# Designing a minibinder against a putative acetyltransferase

The target is a putative acetyltransferase from Alphaproteobacteria, possibly one domain of a larger protein. The site combines an alanine-rich helix, an adjacent strand and nearby loops, with several arginines at its margins.

Target sequence: MSAAPVLAIRPVEPADAGQIAALYAHHVLHGTATFDTDPPGAEHWREKISQCLGRQWPFLVALDEAGTILGYAYATQFRDRPAYAHACEDSIYVRADRTGQGVGRALLAALVAAAAARGFTQMLAVIGGGEPGSVALHGRLGFRHAGRMEKVGRKFGQWLDTVYMQRALGDEAPADRPEPNRKDEP

Starting binder, 70 residues with two helices: DDGDEAVERVIIEIIINLIKELIKAIKKSGGDGDGEIDPEEIESLIYRIAFYVQLLLEMRRRRRRRRRDD

Backbone model:
């Protein structure tokens, strides 16, 4: 009988840092999807937001009708070297009490589209502990398995793998190579 | 591809739901005698819809470019 939540997604704003910090802190303290063990505070998140906005790296939040952040997602360049300029890594987190309600699906779908629009051509997911919900979500949105690194993390006294998944965001880069628009061609 | 279709479907669902909320907000202003239009709510819904429409159009533009290159 309960109505599905009305879900709005928008770009992040600096004022979101406090809610994002609280949301992420829960996952740091109680889960294995992140290998962080000491939750960063709002100032760290303000810096992250500023970095993403300045680089035009998409950073999205999902909100309910009351303005509560139910989840967030961002895409950042996979590695610093310039040759990676077209590959991004997603990071997506949903409130633990709001899973299974389509929040992650909406965030990841919007993020894939925003990352493609920004010019990334590959998106990677690096999934701590191989968390099955995240693996399934990414698979449903077109990611394929790209590898598993065994026992690379240690948290809560247990060894943790990471699972890599990947999808294309467009055709081959660079899409700005000369396309024969109206050139005569043999 | 199947992945692009899956993403577009979700974005369209989001747009439809936001349009339904916009319609509710407009009808609320006409329905119960004190239903003043809330311009900030209407504006917020319009901005959110516009964001997703832009994403959808960009995805379709990239798909048209790929087909042209084939």
């Amino acid at each position: 009988m309960s109505a599905a939540p009305v879900l709005a997604i928008r770009p992040v704003e600096p004022a979101d840092a406090g809610q994002i910090a609280a949301l992420y802190a829960h996952h740091v303290l109680h889960g294995t999807a992140t290998f962080d063990t000491d939750p960063p505070g709002a100032e760290h998140w303000r810096e992250k937001i500023s970095q993403c906005l300045g680089r035009q790296w998409p950073f999205l939040v999902a909100l309910d009708e009351a303005g509560t952040i139910l989840g967030y997602a961002y895409a950042t360049q996979f590695r610093d070297r310039p040759a990676y300029a077209h590959a991004c890594e997603d990071s997506i987190y949903v409130r633990a009490d709001r899973t299974g309600q389509g929040v992650g699906r909406a965030l990841l779908a919007a993020l894939v589209a925003a990352a493609a629009a920004r010019g990334f051509t590959q998106m990677l997911a690096v999934i701590g502990g191989g968390e099955p919900g995240s693996v399934a979500l990414h698979g449903r949105l077109g990611f394929r398995h790209a590898g598993r690194m065994e026992k690379v993390g240690r948290k809560f006294g247990q060894w943790l793998d990471t699972v890599y998944m990947q999808r294309a965001l467009g055709d081959e880069a660079p899409a700005d190579r000369p396309e024969p628009n109206r050139k005569d061609e043999p | 591809d199947d992945g692009d279709e899956a993403v577009e479907r979700v974005i369209i669902e989001i747009i439809i739901n936001l349009i339904k909320e916009l319609i509710k907000a407009i009808k609320k202003s006409g329905g119960d005698g004190d239903g003043e239009i809330d311009p900030e709510e209407i504006e917020s819904l319009i901005y959110r819809i516009a964001f997703y429409v832009q994403l959808l159009l960009e995805m379709r533009r990239r798909r048209r470019r790929r087909r042209r290159d084939d």

All structures and binding outcomes here were computed, not measured. Each variant was made from the best design so far, called the working design, and compared with it.

## 1. D4N and M59V

D to N at position 4, with M to V at position 59, was predicted to be harmful. Binder D4 had formed a salt bridge with target R167, and M59 had rested on target A113. The variant could not be placed reliably, but lost charge and shorter reach were both plausible causes.

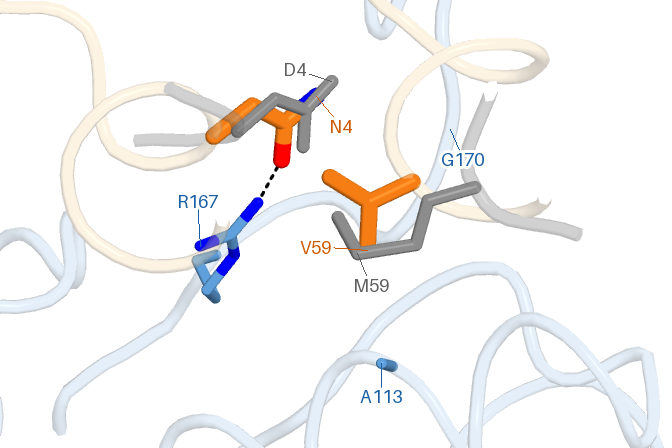
D4N and M59V near target A113, R167 and G170, with old side chains gray, new ones orange and target residues blue. The close-ups each come from a single predicted structure, whose polar contacts are dashed; the text counts only contacts that most of the models share.

## 2. G3I and Y52K

G to I at position 3 and Y to K at position 52 gave a much poorer predicted binder, with no dependable pose. The binder's G3 backbone had hydrogen-bonded to target R167, while Y52 had packed against target I9 and bonded to its backbone. Lysine probably replaced that ring poorly.

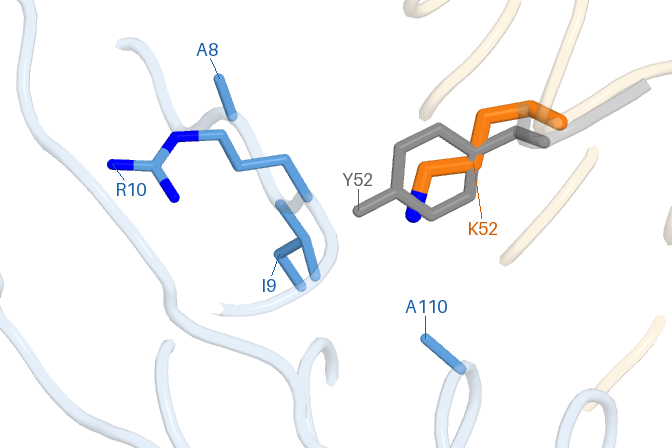
Y52K overlaid on the earlier pose, with target A8, I9, R10 and A110.

## 3. V7D and R65N

Mutating V to D at position 7 and R to N at position 65 was computed to be unfavorable, and left the placement uncertain. Binder V7 had touched target A109, V112 and L141, whereas R65 had no steady partner. A short carboxylate may have sat badly on that nonpolar patch.

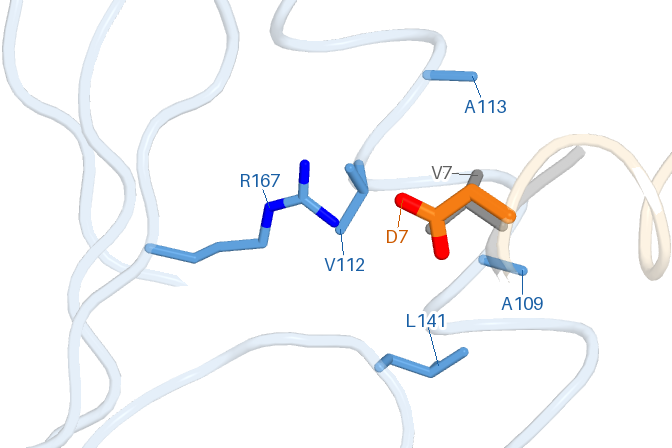
V7D overlaid on the earlier pose, with target A109, V112, L141 and R167.

## 4. L18W and R48Y

L to W at position 18, with R to Y at position 48, was predicted to boost binding greatly. Binder L18 had only grazed target L7; tryptophan packed against target A8 and I9 and hydrogen-bonded to the I9 backbone. Binder position 48 moved from target A8 to R10 and P11. Elsewhere, binder I11 gained target A110 and A113, while some contacts, including the G3 hydrogen bond, disappeared.

Both rings seemed to cover the target strand better, though their contributions could not be separated. This became the working design.

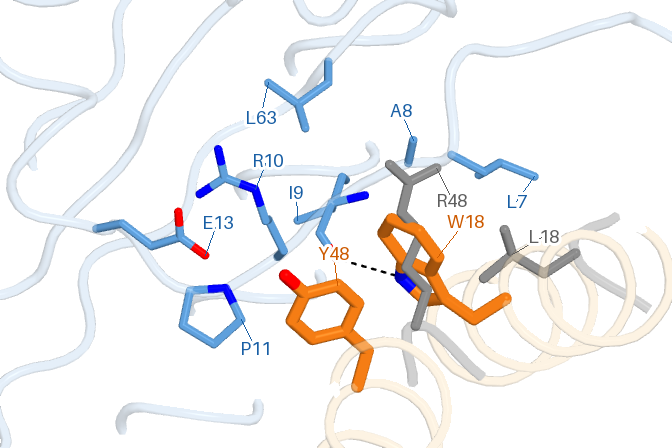
L18W and R48Y beside target L7, A8, I9, R10 and P11.

## 5. D4L and R62V

D to L at position 4 and R to V at position 62 were together predicted to be very harmful. Leucine hardly reached target R167, losing the salt bridge. Binder R62 had packed on target A116 and bonded to its backbone; valine touched target G170 instead. Losing two polar anchors was the likely cost.

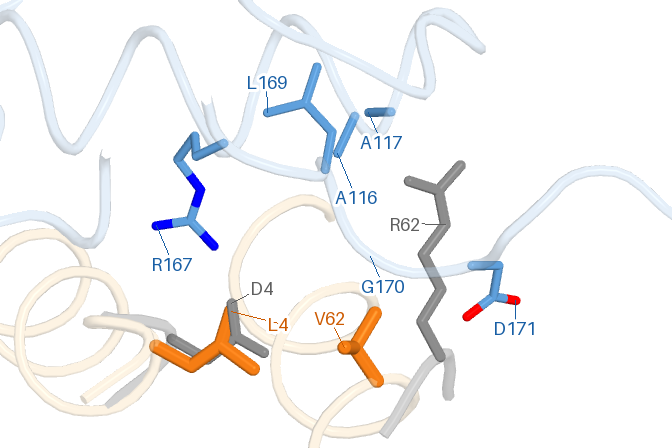
D4L and R62V near target A116, R167 and G170.

## 6. L55F and R62Q

With L to F at position 55 and R to Q at position 62, the variant was a far poorer predicted binder and had no trustworthy pose. Binder L55 had fitted against target A113 and A114. Phenylalanine may have crowded that helix, or glutamine may have fallen short of target A116.

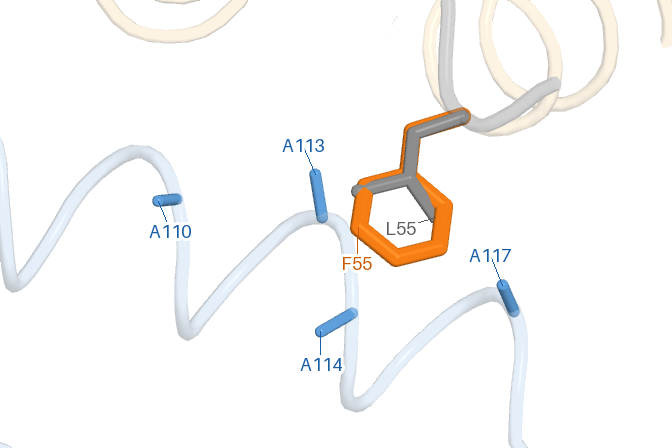
L55F beside target A110, A113, A114 and A117.

## 7. V7F and Y48F

V to F at position 7 plus Y to F at position 48 was computed to be strongly unfavorable. Binder V7 had lain against target A109 and V112, possibly too closely to admit a ring. Binder Y48, over target R10 and P11, lost only its hydroxyl. Without a reliable pose, the cause stayed open.

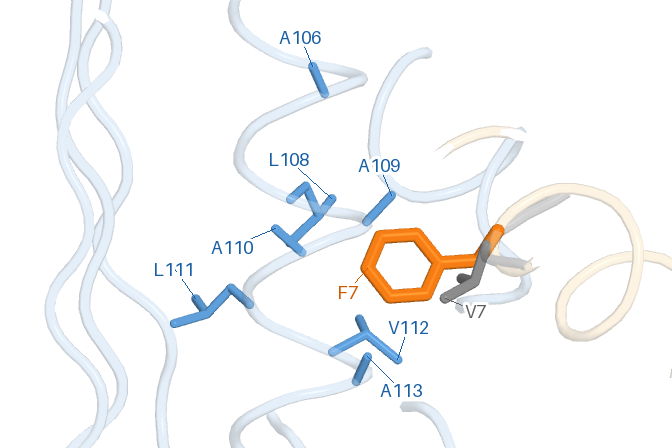
V7F overlaid on the earlier pose, with target A109, V112 and A113.

## 8. N17I and E58Q

Changing N to I at position 17 and E to Q at position 58 was predicted to diminish binding sharply. Isoleucine packed on target L7 and A8 but could not make asparagine's hydrogen bond to the L7 backbone. Binder position 58 still touched target A117. The missing bond was the more visible suspect, although the lost charge could also have mattered.

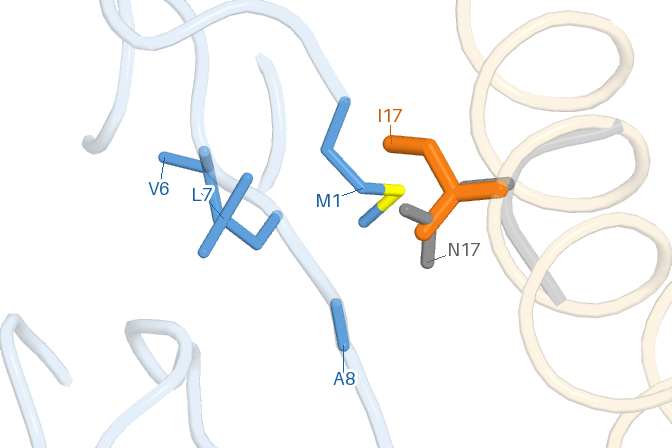
N17I beside target V6, L7 and A8.

## 9. G3E and W18L

G to E at position 3 and W to L at position 18 made a much poorer predicted binder, whose position was unresolved. Binder G3 had only brushed target L141, G142 and R167. Restoring leucine removed the ring that had covered target A8 and I9, probably the greater loss.

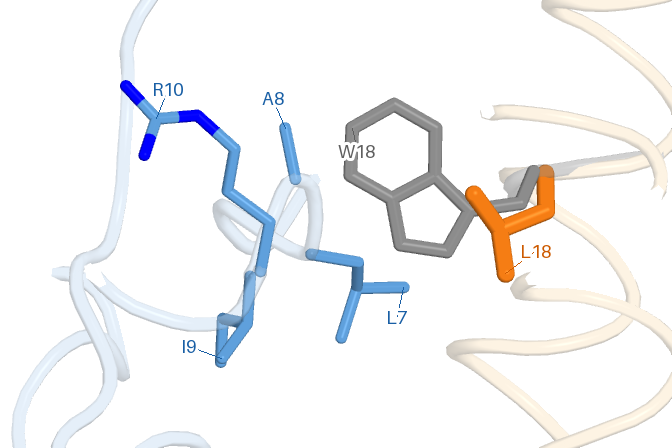
W18L overlaid on the earlier pose, with target L7, A8, I9 and R10.

## 10. G3D and W18F

G to D at position 3, with W to F at position 18, was predicted to be highly harmful. No convincing pose emerged. Phenylalanine is aromatic but lacks the indole NH that presumably bonded to the target I9 backbone. The new acid at binder position 3 may also have contributed.

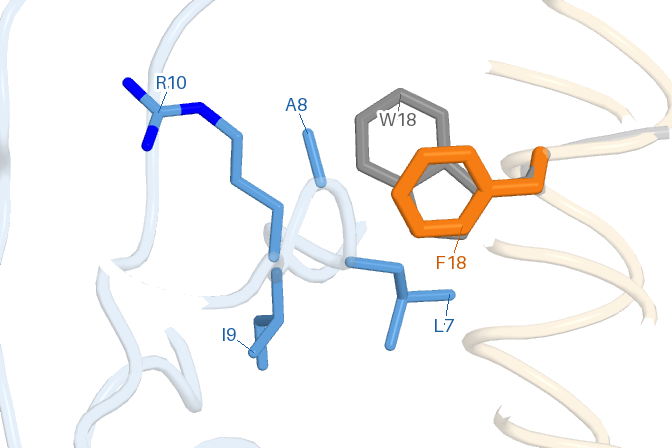
W18F overlaid on the earlier pose, with target L7, A8, I9 and R10.

## 11. G3E and V7W

G to E at position 3 and V to W at position 7 were computed to be very unfavorable, with no settled placement. As with phenylalanine, a bulky ring may have kept the binder's first helix away from target A109 and V112, though glutamate's role was not isolated.

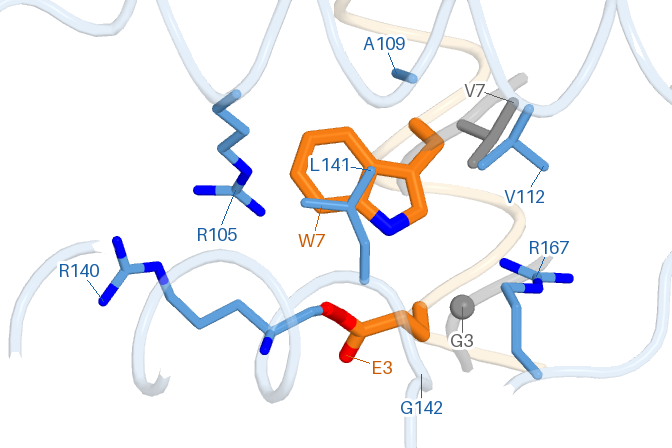
G3E and V7W near target A109, V112, L141, G142 and R167.

## 12. W18A and Y52H

Mutating W to A at position 18 and Y to H at position 52 was predicted to diminish binding severely. Both binder residues had packed on target I9 and bonded to its backbone. The complex could not be modelled with confidence, but smaller side chains probably left that strand poorly covered.

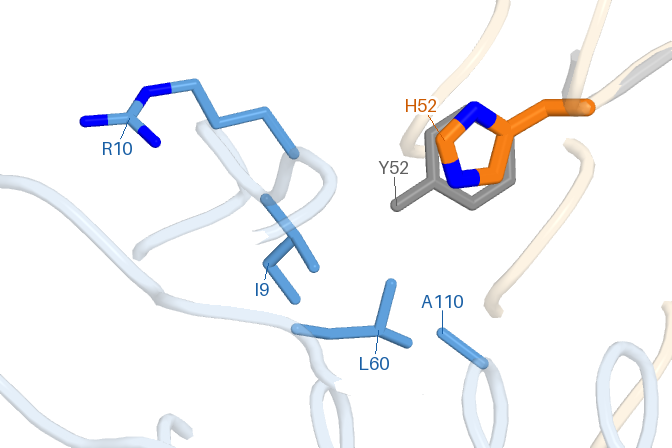
Y52H overlaid on the earlier pose, with target I9, R10, L60 and A110.

## 13. G3N and Y52F

G to N at position 3 and Y to F at position 52 gave a better predicted binder. Asparagine packed against target G142, which glycine had only skimmed. Phenylalanine gave up the backbone hydrogen bond but touched both target I9 and R10, suggesting that the ring mattered more than the hydroxyl. Binder Y47 also gained target P11, and binder R66 bonded to the target G170 backbone. Both mutations entered the working design.

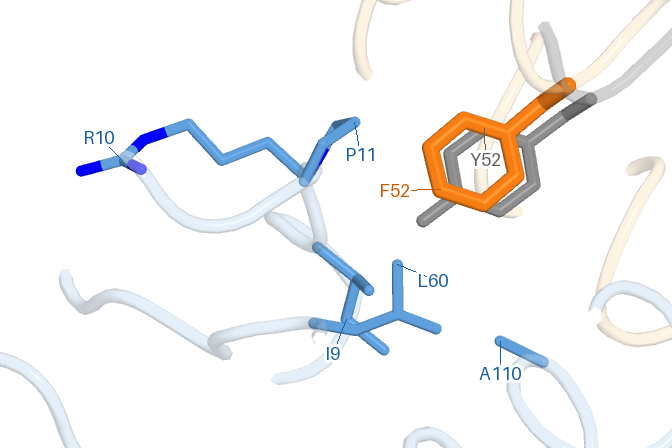
Y52F beside target I9, R10, P11 and L60.

## 14. V7E and D69I

V to E at position 7, with D to I at position 69, was predicted to be harmless but no better. Glutamate still packed on target A109 and took over the R167 salt bridge from binder D4. Its extra length may explain why it fared better than aspartate had. Binder position 69 made no steady contact either way, and neither mutation was kept.

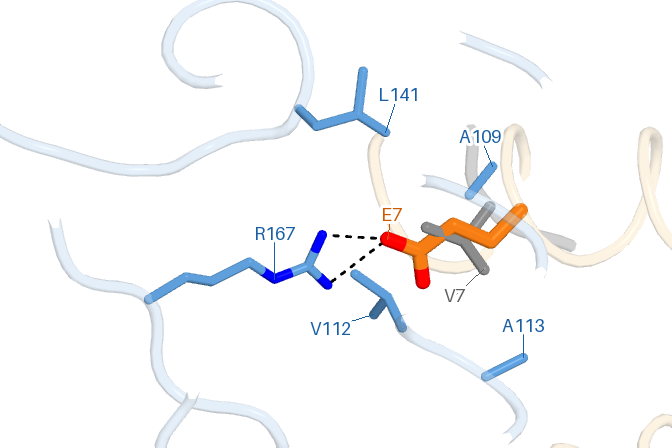
V7E near target A109, V112, L141 and R167.

## 15. Y48W and F52M

Y to W at position 48 and F to M at position 52 were computed to be strongly unfavorable. Tryptophan touched target A8 and R10 but lost tyrosine's packing on P11 and its hydrogen bond to target E13. Methionine kept target I9 while trading R10 for A110. Binder I11 also lost target A110 and A113, suggesting a shift across the interface.

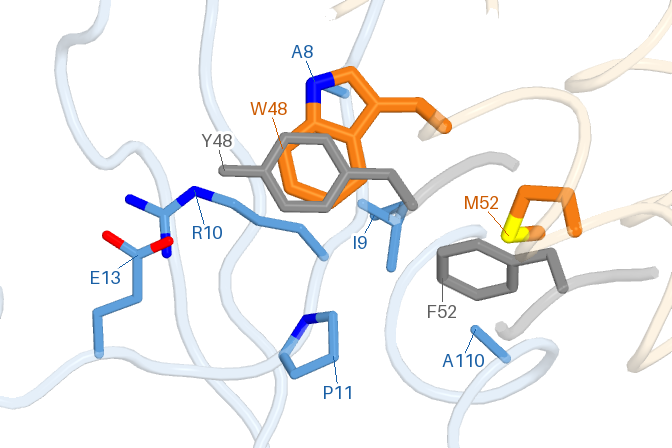
Y48W and F52M near target A8, I9, R10, P11, E13 and A110.

## 16. E13D and D69N

E to D at position 13 and D to N at position 69 left predicted binding essentially unchanged. Binder D13 touched target L7 as glutamate had, and position 69 again had no lasting partner. Both seemed tolerant positions, and the working design stood.

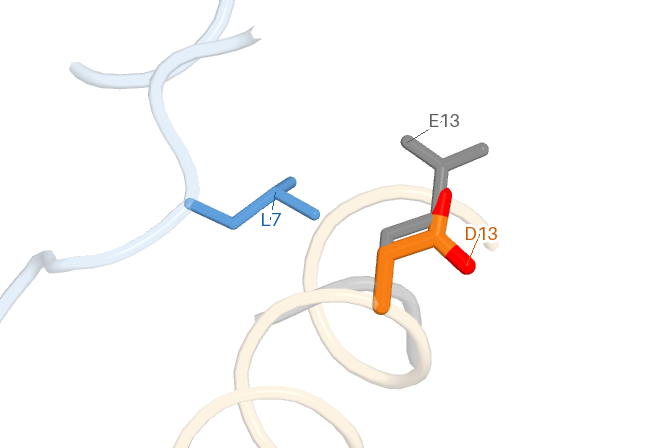
E13D beside target L7.

## The final design

Variant 13 was the best overall. Carrying G3N, L18W, R48Y and Y52F, it was a far better predicted binder than the start, with a confidently modelled interface.

Final sequence: DDNDEAVERVIIEIIINWIKELIKAIKKSGGDGDGEIDPEEIESLIYYIAFFVQLLLEMRRRRRRRRRDD

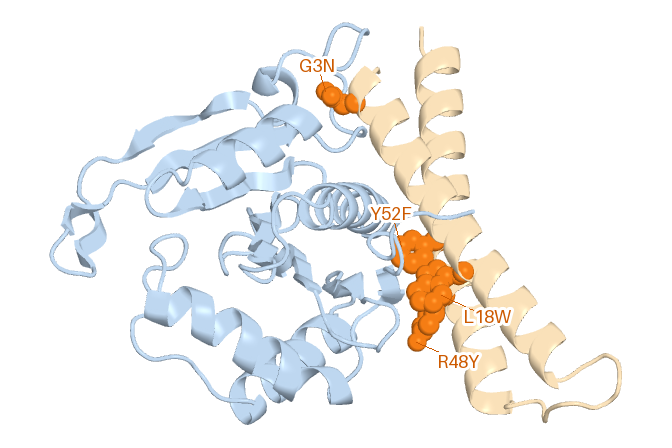
The final complex, with the target pale blue, the binder pale orange and side chains differing from the start as orange spheres.

## What this target wants

Mutations came in pairs, so preferences at single positions are inferences. The predictions favor aromatic cover of the target's A8 to P11 stretch: binder W18 with its backbone hydrogen bond, Y48 reaching target E13, and F52, supported by Y47 and F51. Against the alanine-rich helix, they favor modest aliphatic side chains, namely binder V7, V10, I11 and L55, although glutamate was tolerated at position 7.

Around the rim, they favor binder N3 against target G142, an acid within reach of target R167, and binder N17 and R62 bonding to the target backbone at L7 and A116. They argue against rings at binder positions 7 and 55, smaller residues at 18, lysine, histidine or methionine at 52, and replacing the polar anchors with hydrophobic side chains.